# Side-chain swaps in a minibinder against a winged helix protein

The starting design was a 79-residue minibinder modelled with two helices lying against its target, a winged helix DNA-binding protein from Halobacteria. Every structure and binding outcome here was computed, with no measurements behind it.

Target sequence: MGKIEEDASFVVRSRHRVRVLNVLSERNAIPAGIKNETGQEYSRITEALSSLEERGLVRLLVDEDTKRGRLYGVTDRGEDVYEYLRENGMM

Starting binder: HPPPPKLSTRRFKEGLGALQDWFNYLDNKLKAGIELTDNDKEIIDEMDGIVEYAEAKVPPQHVPELERFMAAFEELKAQ

The predicted pose of the binder on its target:
């Protein structure tokens, strides 16, 4: 299994990861913005962001010690995975 | 104590772009006469955090752009 297929599988195993990646593929977002777009609980958003970041699919765009306004964005790898998922109907 | 590093233009524009996107979301809602929800108020609070971060680190060439956003954002919040 190739790297992009492994990353895609990781994402689709959680609907929370899929939804967060979808938001961040459209615009950079703070957690309150992600909650606005997805309706997900903050704990699920935080877990999804952490796991996506660990995998290199999203990244924090401000300093790690920032407490308020923790802005996230999709990485180039995250965008490639998102496009792969869309093209293969795995959304 | 060396001074804190300033943001690169790229990093500054990433932050400002997000601020502009969420400003437009809020502004469109207010222009439509729709009340802001508690979640919208959380968005405002997080935007204040990004503004504080940006203001502390803005490169001098980008100060006018940040100040223009800040003025517009204060007007929006006053509604």
């Amino acid at each position: 299994m190739g790297k992009i297929e492994e990353d895609a599988s990781f994402v689709v195993r959680s609907r929370h990861r899929v939804r967060v990646l979808n938001v961040l593929s459209e615009r950079n977002a703070i957690p309150a913005g992600i909650k606005n777009e997805t309706g997900q609980e903050y704990s699920r958003i935080t877990e999804a962001l952490s796991s996506l970041e660990e995998r290199g699919l999203v990244r924090l765009l401000v300093d790690e010690d920032t407490k308020r306004g923790r802005l996230y964005g999709v990485t180039d790898r995250g965008e490639d995975v998102y496009e792969y998922l869309r093209e293969n109907g795995m959304m | 104590h060396p001074p804190p590093p300033k943001l690169s233009t790229r990093r500054f524009k990433e932050g400002l772009g997000a601020l502009q996107d969420w400003f437009n979301y809020l502004d469109n809602k207010l222009k439509a006469g729709i009340e802001l929800t508690d979640n919208d108020k959380e968005i405002i609070d997080e935007m204040d955090g990004i503004v504080e971060y940006a203001e502390a680190k803005v490169p001098p060439q980008h100060v006018p752009e940040l100040e223009r956003f800040m003025a517009a954002f204060e007007e929006l919040k006053a509604q």

The binder's second helix supplied most of the interface. Its N39, E42, I43 and E46 gathered around target A32 and nearby residues, while D45, I50, E52, Y53 and K57 followed the target loop from V62 to L71. The first helix added contacts through E14, A18, W22 and Y25. Each variant was made from, and compared with, the best design so far, called the parent.

1. I43Y replaced a second-helix isoleucine that nestled against target A32, G33 and N36. The prediction was that binding went sharply down. The variant could not be placed reliably on the target, and a likely reason is that tyrosine was too large for this close approach between helices.

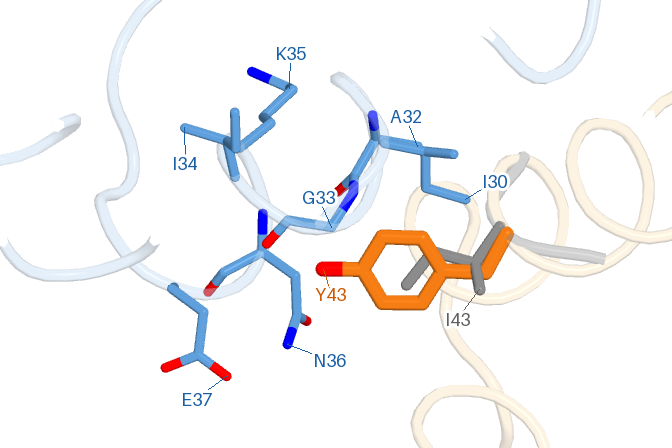
I43Y laid onto the parent's pose near target A32, G33 and N36, with the old side chain gray, the new one orange and target residues blue. Here and below, any dashes link polar atoms that lie close in one sampled model; only those that persist from model to model count as bonds in the text.

2. E14Q/W22N changed two first-helix residues: E14 had formed a salt bridge with target R59, and W22 had rested on target G33. Modeling suggested that the binder lost much of its affinity. No dependable pose emerged. Losing the charge, the ring or both may have been more than this parent could tolerate.

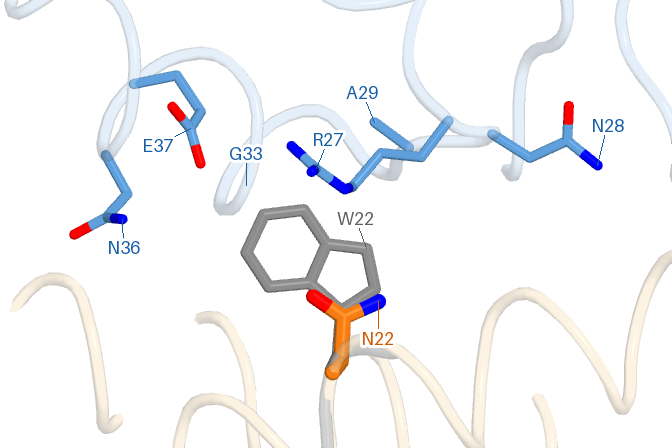
W22N overlaid on the parent's pose, near target G33, N36 and E37.

3. A18R/D45S altered an alanine that touched target L71 and an aspartate that held target R68 through packing, a salt bridge and a backbone hydrogen bond. With these swaps, predicted binding appeared greatly diminished, and the pose was uncertain. Crowding by arginine and loss of the charge pair are both plausible, but neither swap was tried alone.

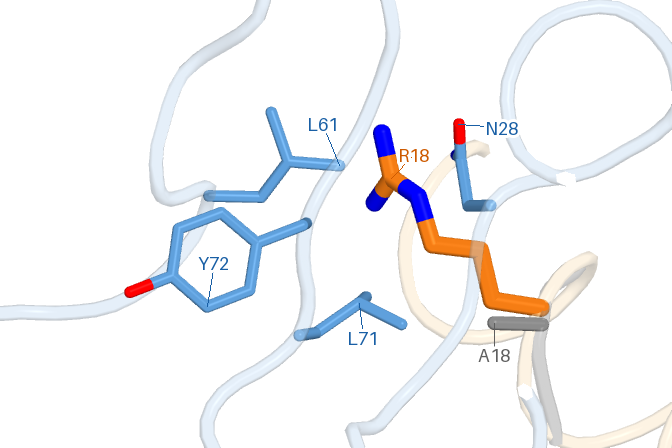
A18R superimposed on the parent's pose, beside target N28, L61 and L71.

4. E14Q/W22V removed the charge facing target R59 and put a small, branched hydrophobe in place of the ring on target G33. This variant fell far short of the parent in predicted binding. With no trustworthy pose and two simultaneous swaps, the loss could not be assigned to either.

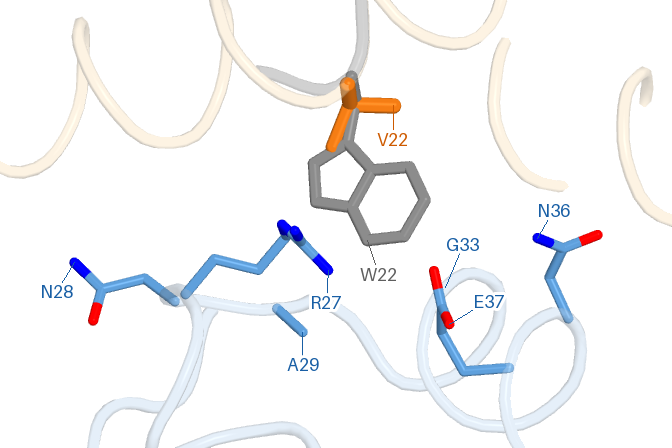
W22V laid onto the parent's pose, near target G33, N36 and E37.

5. Y25S shortened a first-helix tyrosine that leaned on target N36 and hydrogen-bonded to it. The computed call was a steep drop in binding, with no clear placement. Serine keeps a hydroxyl, but probably held it too close to the binder's backbone to reach the same partner.

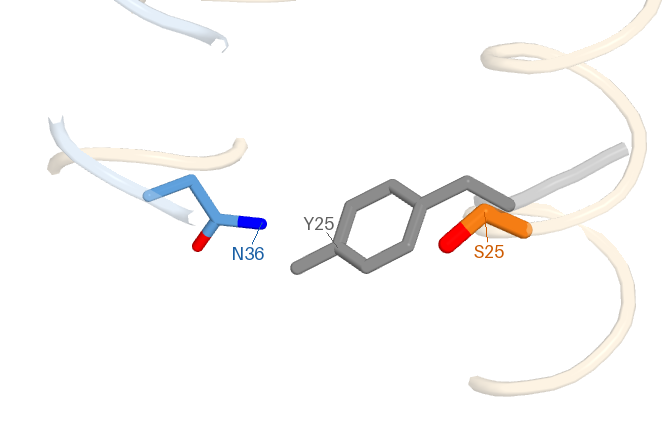
Y25S and target N36.

6. N39E replaced a second-helix asparagine that hydrogen-bonded to the backbone of target A32 and lay against K35 and N36. Modeling indicated a large loss of affinity and left the new contacts unresolved. Glutamate is longer and lacks the amide's hydrogen-bond donor, either of which could have spoiled the fit.

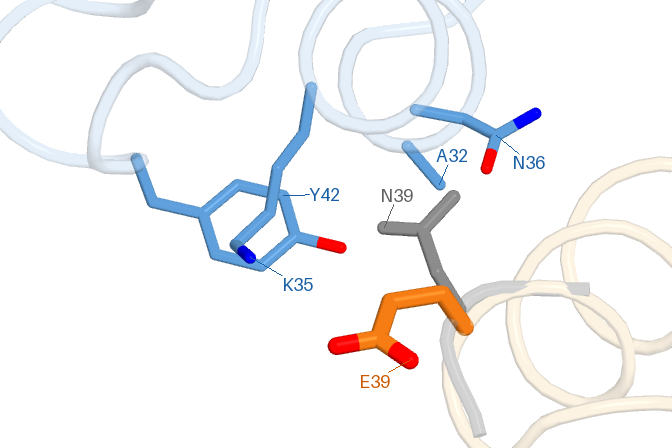
N39E among target A32, K35, N36 and Y42.

7. N39A cut the same asparagine, the partner of target A32, back to a methyl group. Binding appeared much weaker in the model, which gave no convincing pose. Alanine was unlikely to crowd anything, so the missing hydrogen bond and packing offered the simpler explanation.

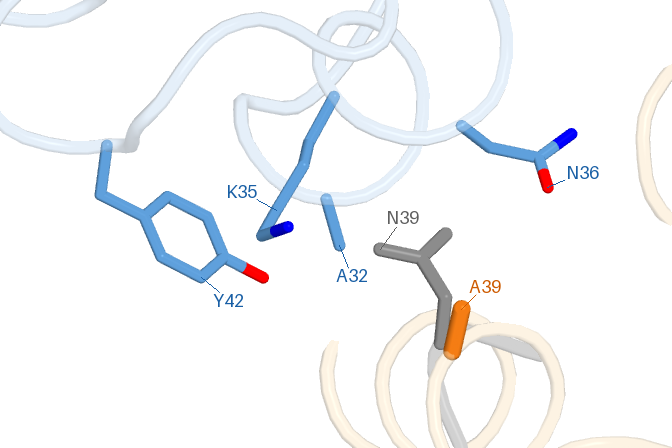
N39A beside target A32, K35 and N36.

8. D21T changed a first-helix aspartate that only grazed target R27. The variant was predicted to bind far less well than the parent and had no reliable placement. So slight a contact does not explain the result, though longer-range attraction to the arginine or threonine's modest helix propensity might have mattered.

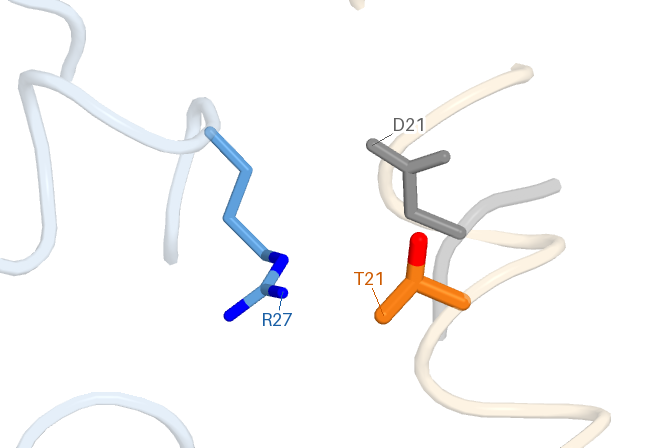
D21T and target R27.

9. Y53V replaced a second-helix tyrosine that lay across target V62 and D63 and hydrogen-bonded to D63. The prediction had binding falling heavily, with the pose in doubt. Valine has neither the reach nor the hydroxyl of tyrosine, and presumably could not engage this loop in the same way.

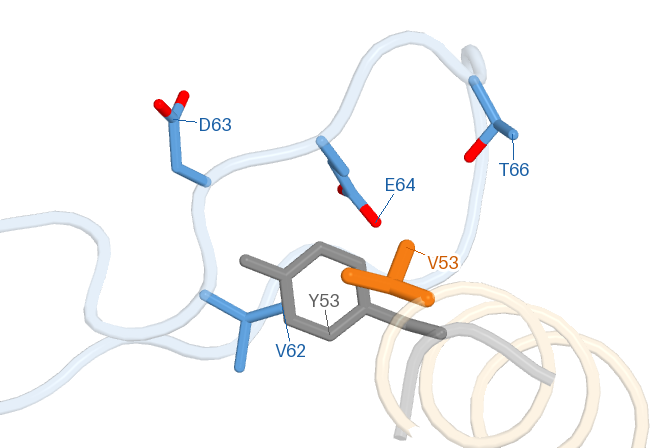
Y53V near target V62, D63, E64 and T66.

10. G49D added an acidic side chain where a second-helix glycine just brushed target R68. Modeling suggested that much of the affinity was lost, and no firm pose remained. An acid beside arginine looks attractive, but there may have been too little room between helix and loop.

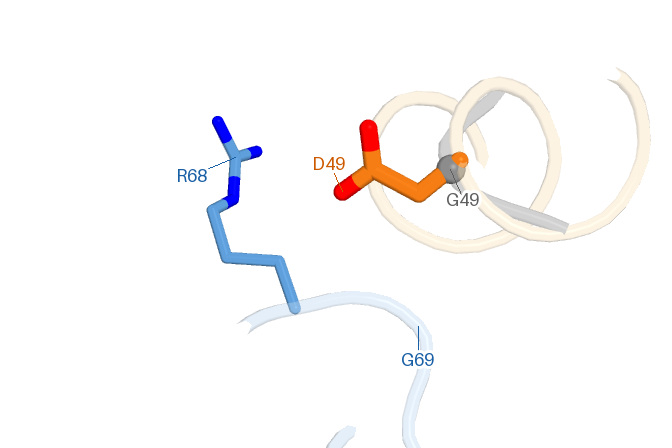
G49D beside target R68 and G69.

11. E46Y replaced a second-helix glutamate that packed against target I30 and A32 and hydrogen-bonded to the A32 backbone. With tyrosine there, computed binding looked severely reduced. The new contacts were undetermined, but a bulky ring probably could not reproduce the carboxylate's fit against that backbone.

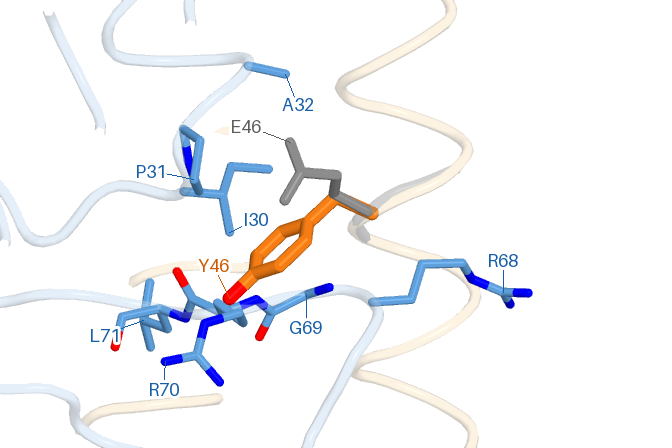
E46Y overlaid on the parent's pose, among target I30, P31, A32 and R68 to L71.

12. E52V removed a second-helix glutamate that formed a salt bridge with target R68. The call was a large fall in predicted binding, without a credible pose. Losing the charge pair was a likely cause, and valine is also less comfortable in a helix.

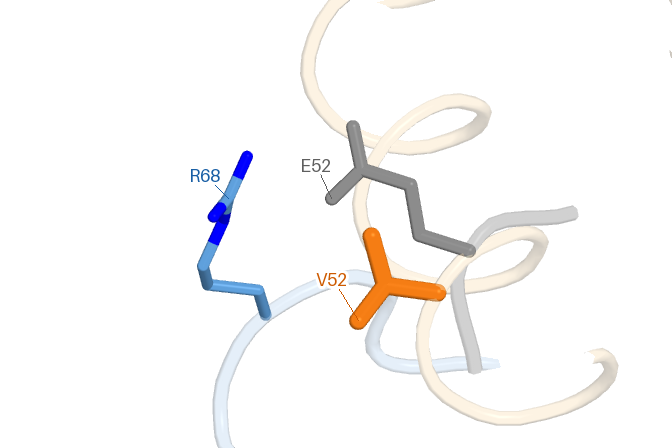
E52V and target R68.

13. N39D/E52R turned the amide bonded to target A32 into an acid and reversed a charge paired with target R68. Modeling pointed to a major loss of affinity and could not settle the binder's position. Aspartate lacks asparagine's donor and arginine could repel R68, so either swap might have been responsible.

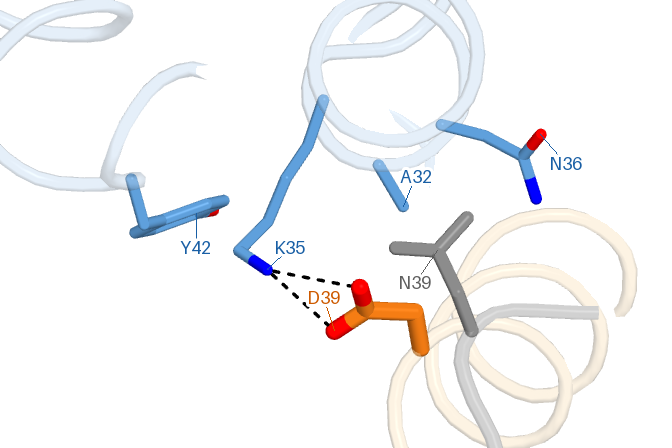
N39D among target A32, K35, N36 and Y42.

14. G49S put a small, neutral side chain on the glycine that skimmed target R68. Predicted binding appeared far weaker, again with an uncertain pose. Since serine and aspartate both fared poorly, lack of space seemed a better explanation than charge.

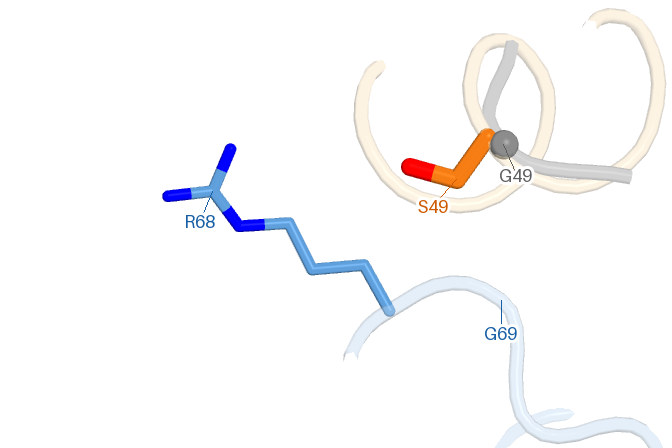
G49S beside target R68 and G69.

15. N39Q kept the amide that met target A32, K35 and N36 but extended it by one carbon. The variant trailed the parent by a wide margin in modelled binding and could not be positioned with confidence. Together with the other swaps here, this suggested that both asparagine's length and its chemistry mattered. The starting design was still the parent.

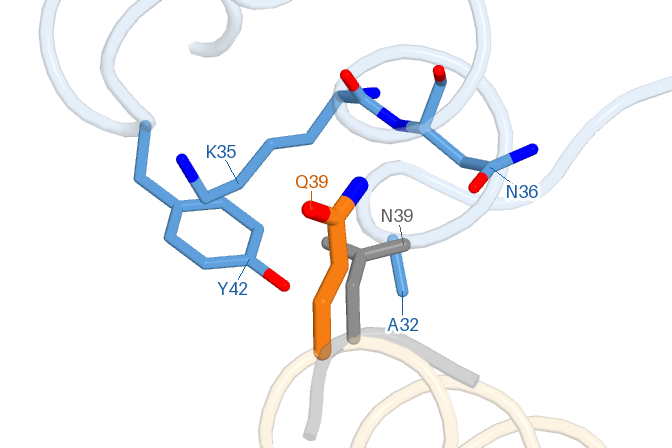
N39Q near target A32, K35 and N36.

16. I50L exchanged a second-helix isoleucine, in contact with target I30, G69 and L71, for its isomer. The prediction was that binding went sharply up, and this variant became the parent. L50 packed only against target L71, while binder E46 gained packing on target P31. Binder R10 no longer sat close to the like charge of target R59, and binder Y25 lost its packing on target N36. Moving the side-chain branch away from the backbone may have let the whole binder settle more comfortably.

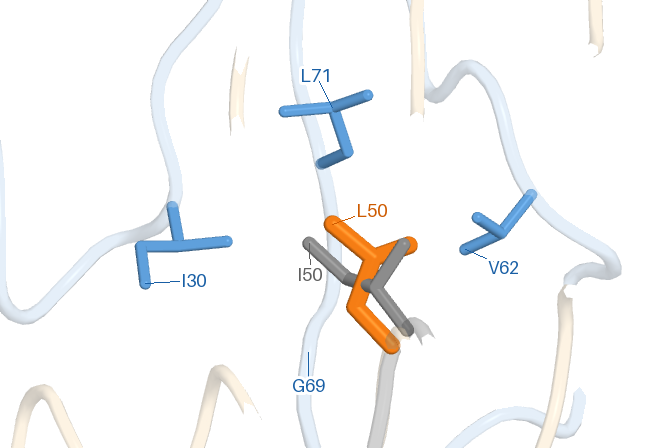
I50L among target I30, V62, G69 and L71.

17. E14Q/W22N was now made on the parent carrying L50, where E14 only lightly touched target N28, L61 and L71, and W22 rested on target G33 and N36. Modeling suggested that the binder gained affinity, and both swaps were carried forward. Q14 kept the same faint contacts and N22 just reached target I30, which does not explain the gain or single out either swap. The same pair had been very costly in variant 2, so L50 apparently changed what the first helix needed to supply.

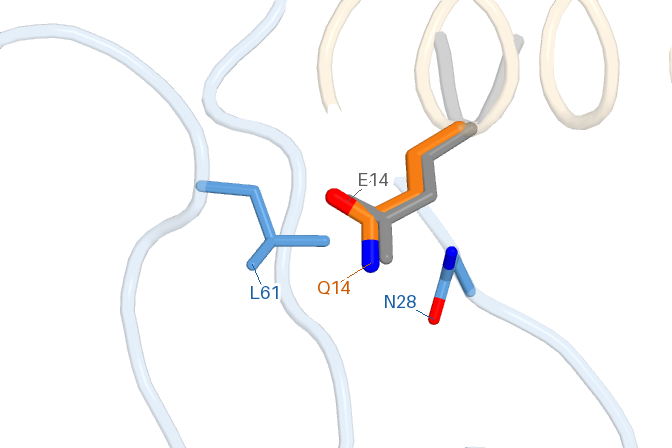
E14Q near target N28 and L61.

18. E46S/Y53L changed the glutamate lying against target I30, P31 and A32 and the tyrosine on target V62 and D63. They had hydrogen-bonded to A32 and D63, respectively. With both replaced, predicted binding appeared drastically diminished, no secure pose was found, and the parent stayed. The pair probably gave up both packing and hydrogen bonds, though each swap's share was unknown.

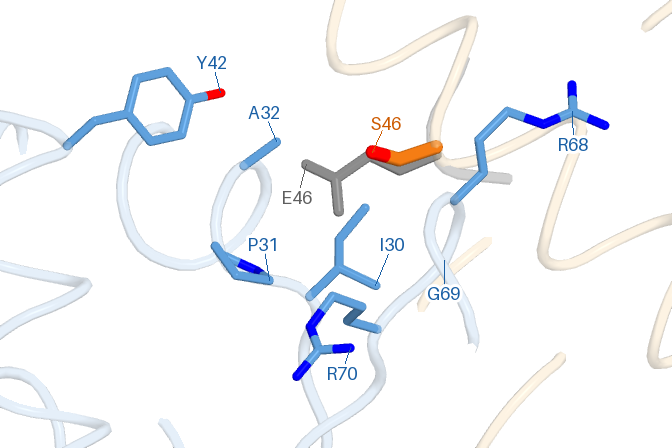
E46S among target I30, P31, A32 and R68 to R70.

19. K57R exchanged the second-helix lysine that formed a salt bridge with target D63 for another basic residue. The variant roughly matched the parent in predicted binding and was not carried forward. R57 made the same salt bridge, suggesting that either positive side chain could serve.

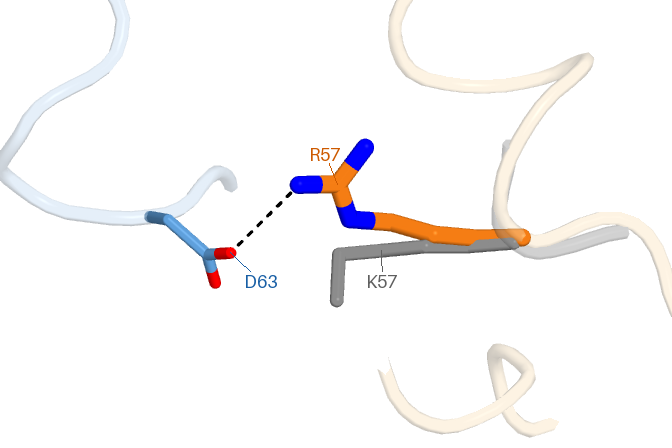
K57R and target D63.

The best design overall came from variant 17 and carried E14Q/W22N/I50L. It was predicted to bind far better than the start, with a confidently modelled interface.

Final binder: HPPPPKLSTRRFKQGLGALQDNFNYLDNKLKAGIELTDNDKEIIDEMDGLVEYAEAKVPPQHVPELERFMAAFEELKAQ

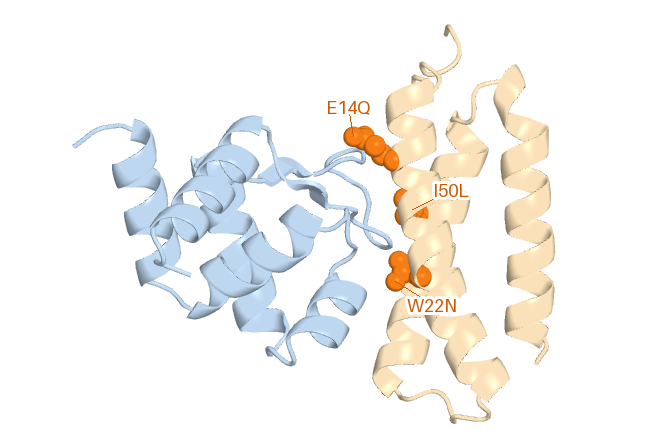
The final complex, with the target pale blue, the binder pale orange and the side chains changed by E14Q/W22N/I50L as orange spheres.

For this target, the predictions favor a binder helix that spans the patch around target A32 and the loop from V62 to L71. At the patch, they favor asparagine at binder position 39 and glutamate at 46 for hydrogen bonds to the target backbone, with a compact hydrophobe such as isoleucine at 43. Binder E42 also bonded to target Y42, though it was never varied.

Along the loop, they favor leucine over isoleucine at binder position 50, glycine at 49, tyrosine at 53 and either lysine or arginine at 57. Acids at 45 and 52, near target R68, look worth keeping, although 45 was changed only in a pair. On the first helix, the predictions support Y25, D21 and, less certainly, a small residue at 18. Q14 and N22 were favored together, and only alongside L50.

The changes to avoid, on these predictions, are added bulk at binder positions 43 and 49, a different length or chemistry at 39, and removal of the hydrogen-bonding side chains at 25, 46 and 53.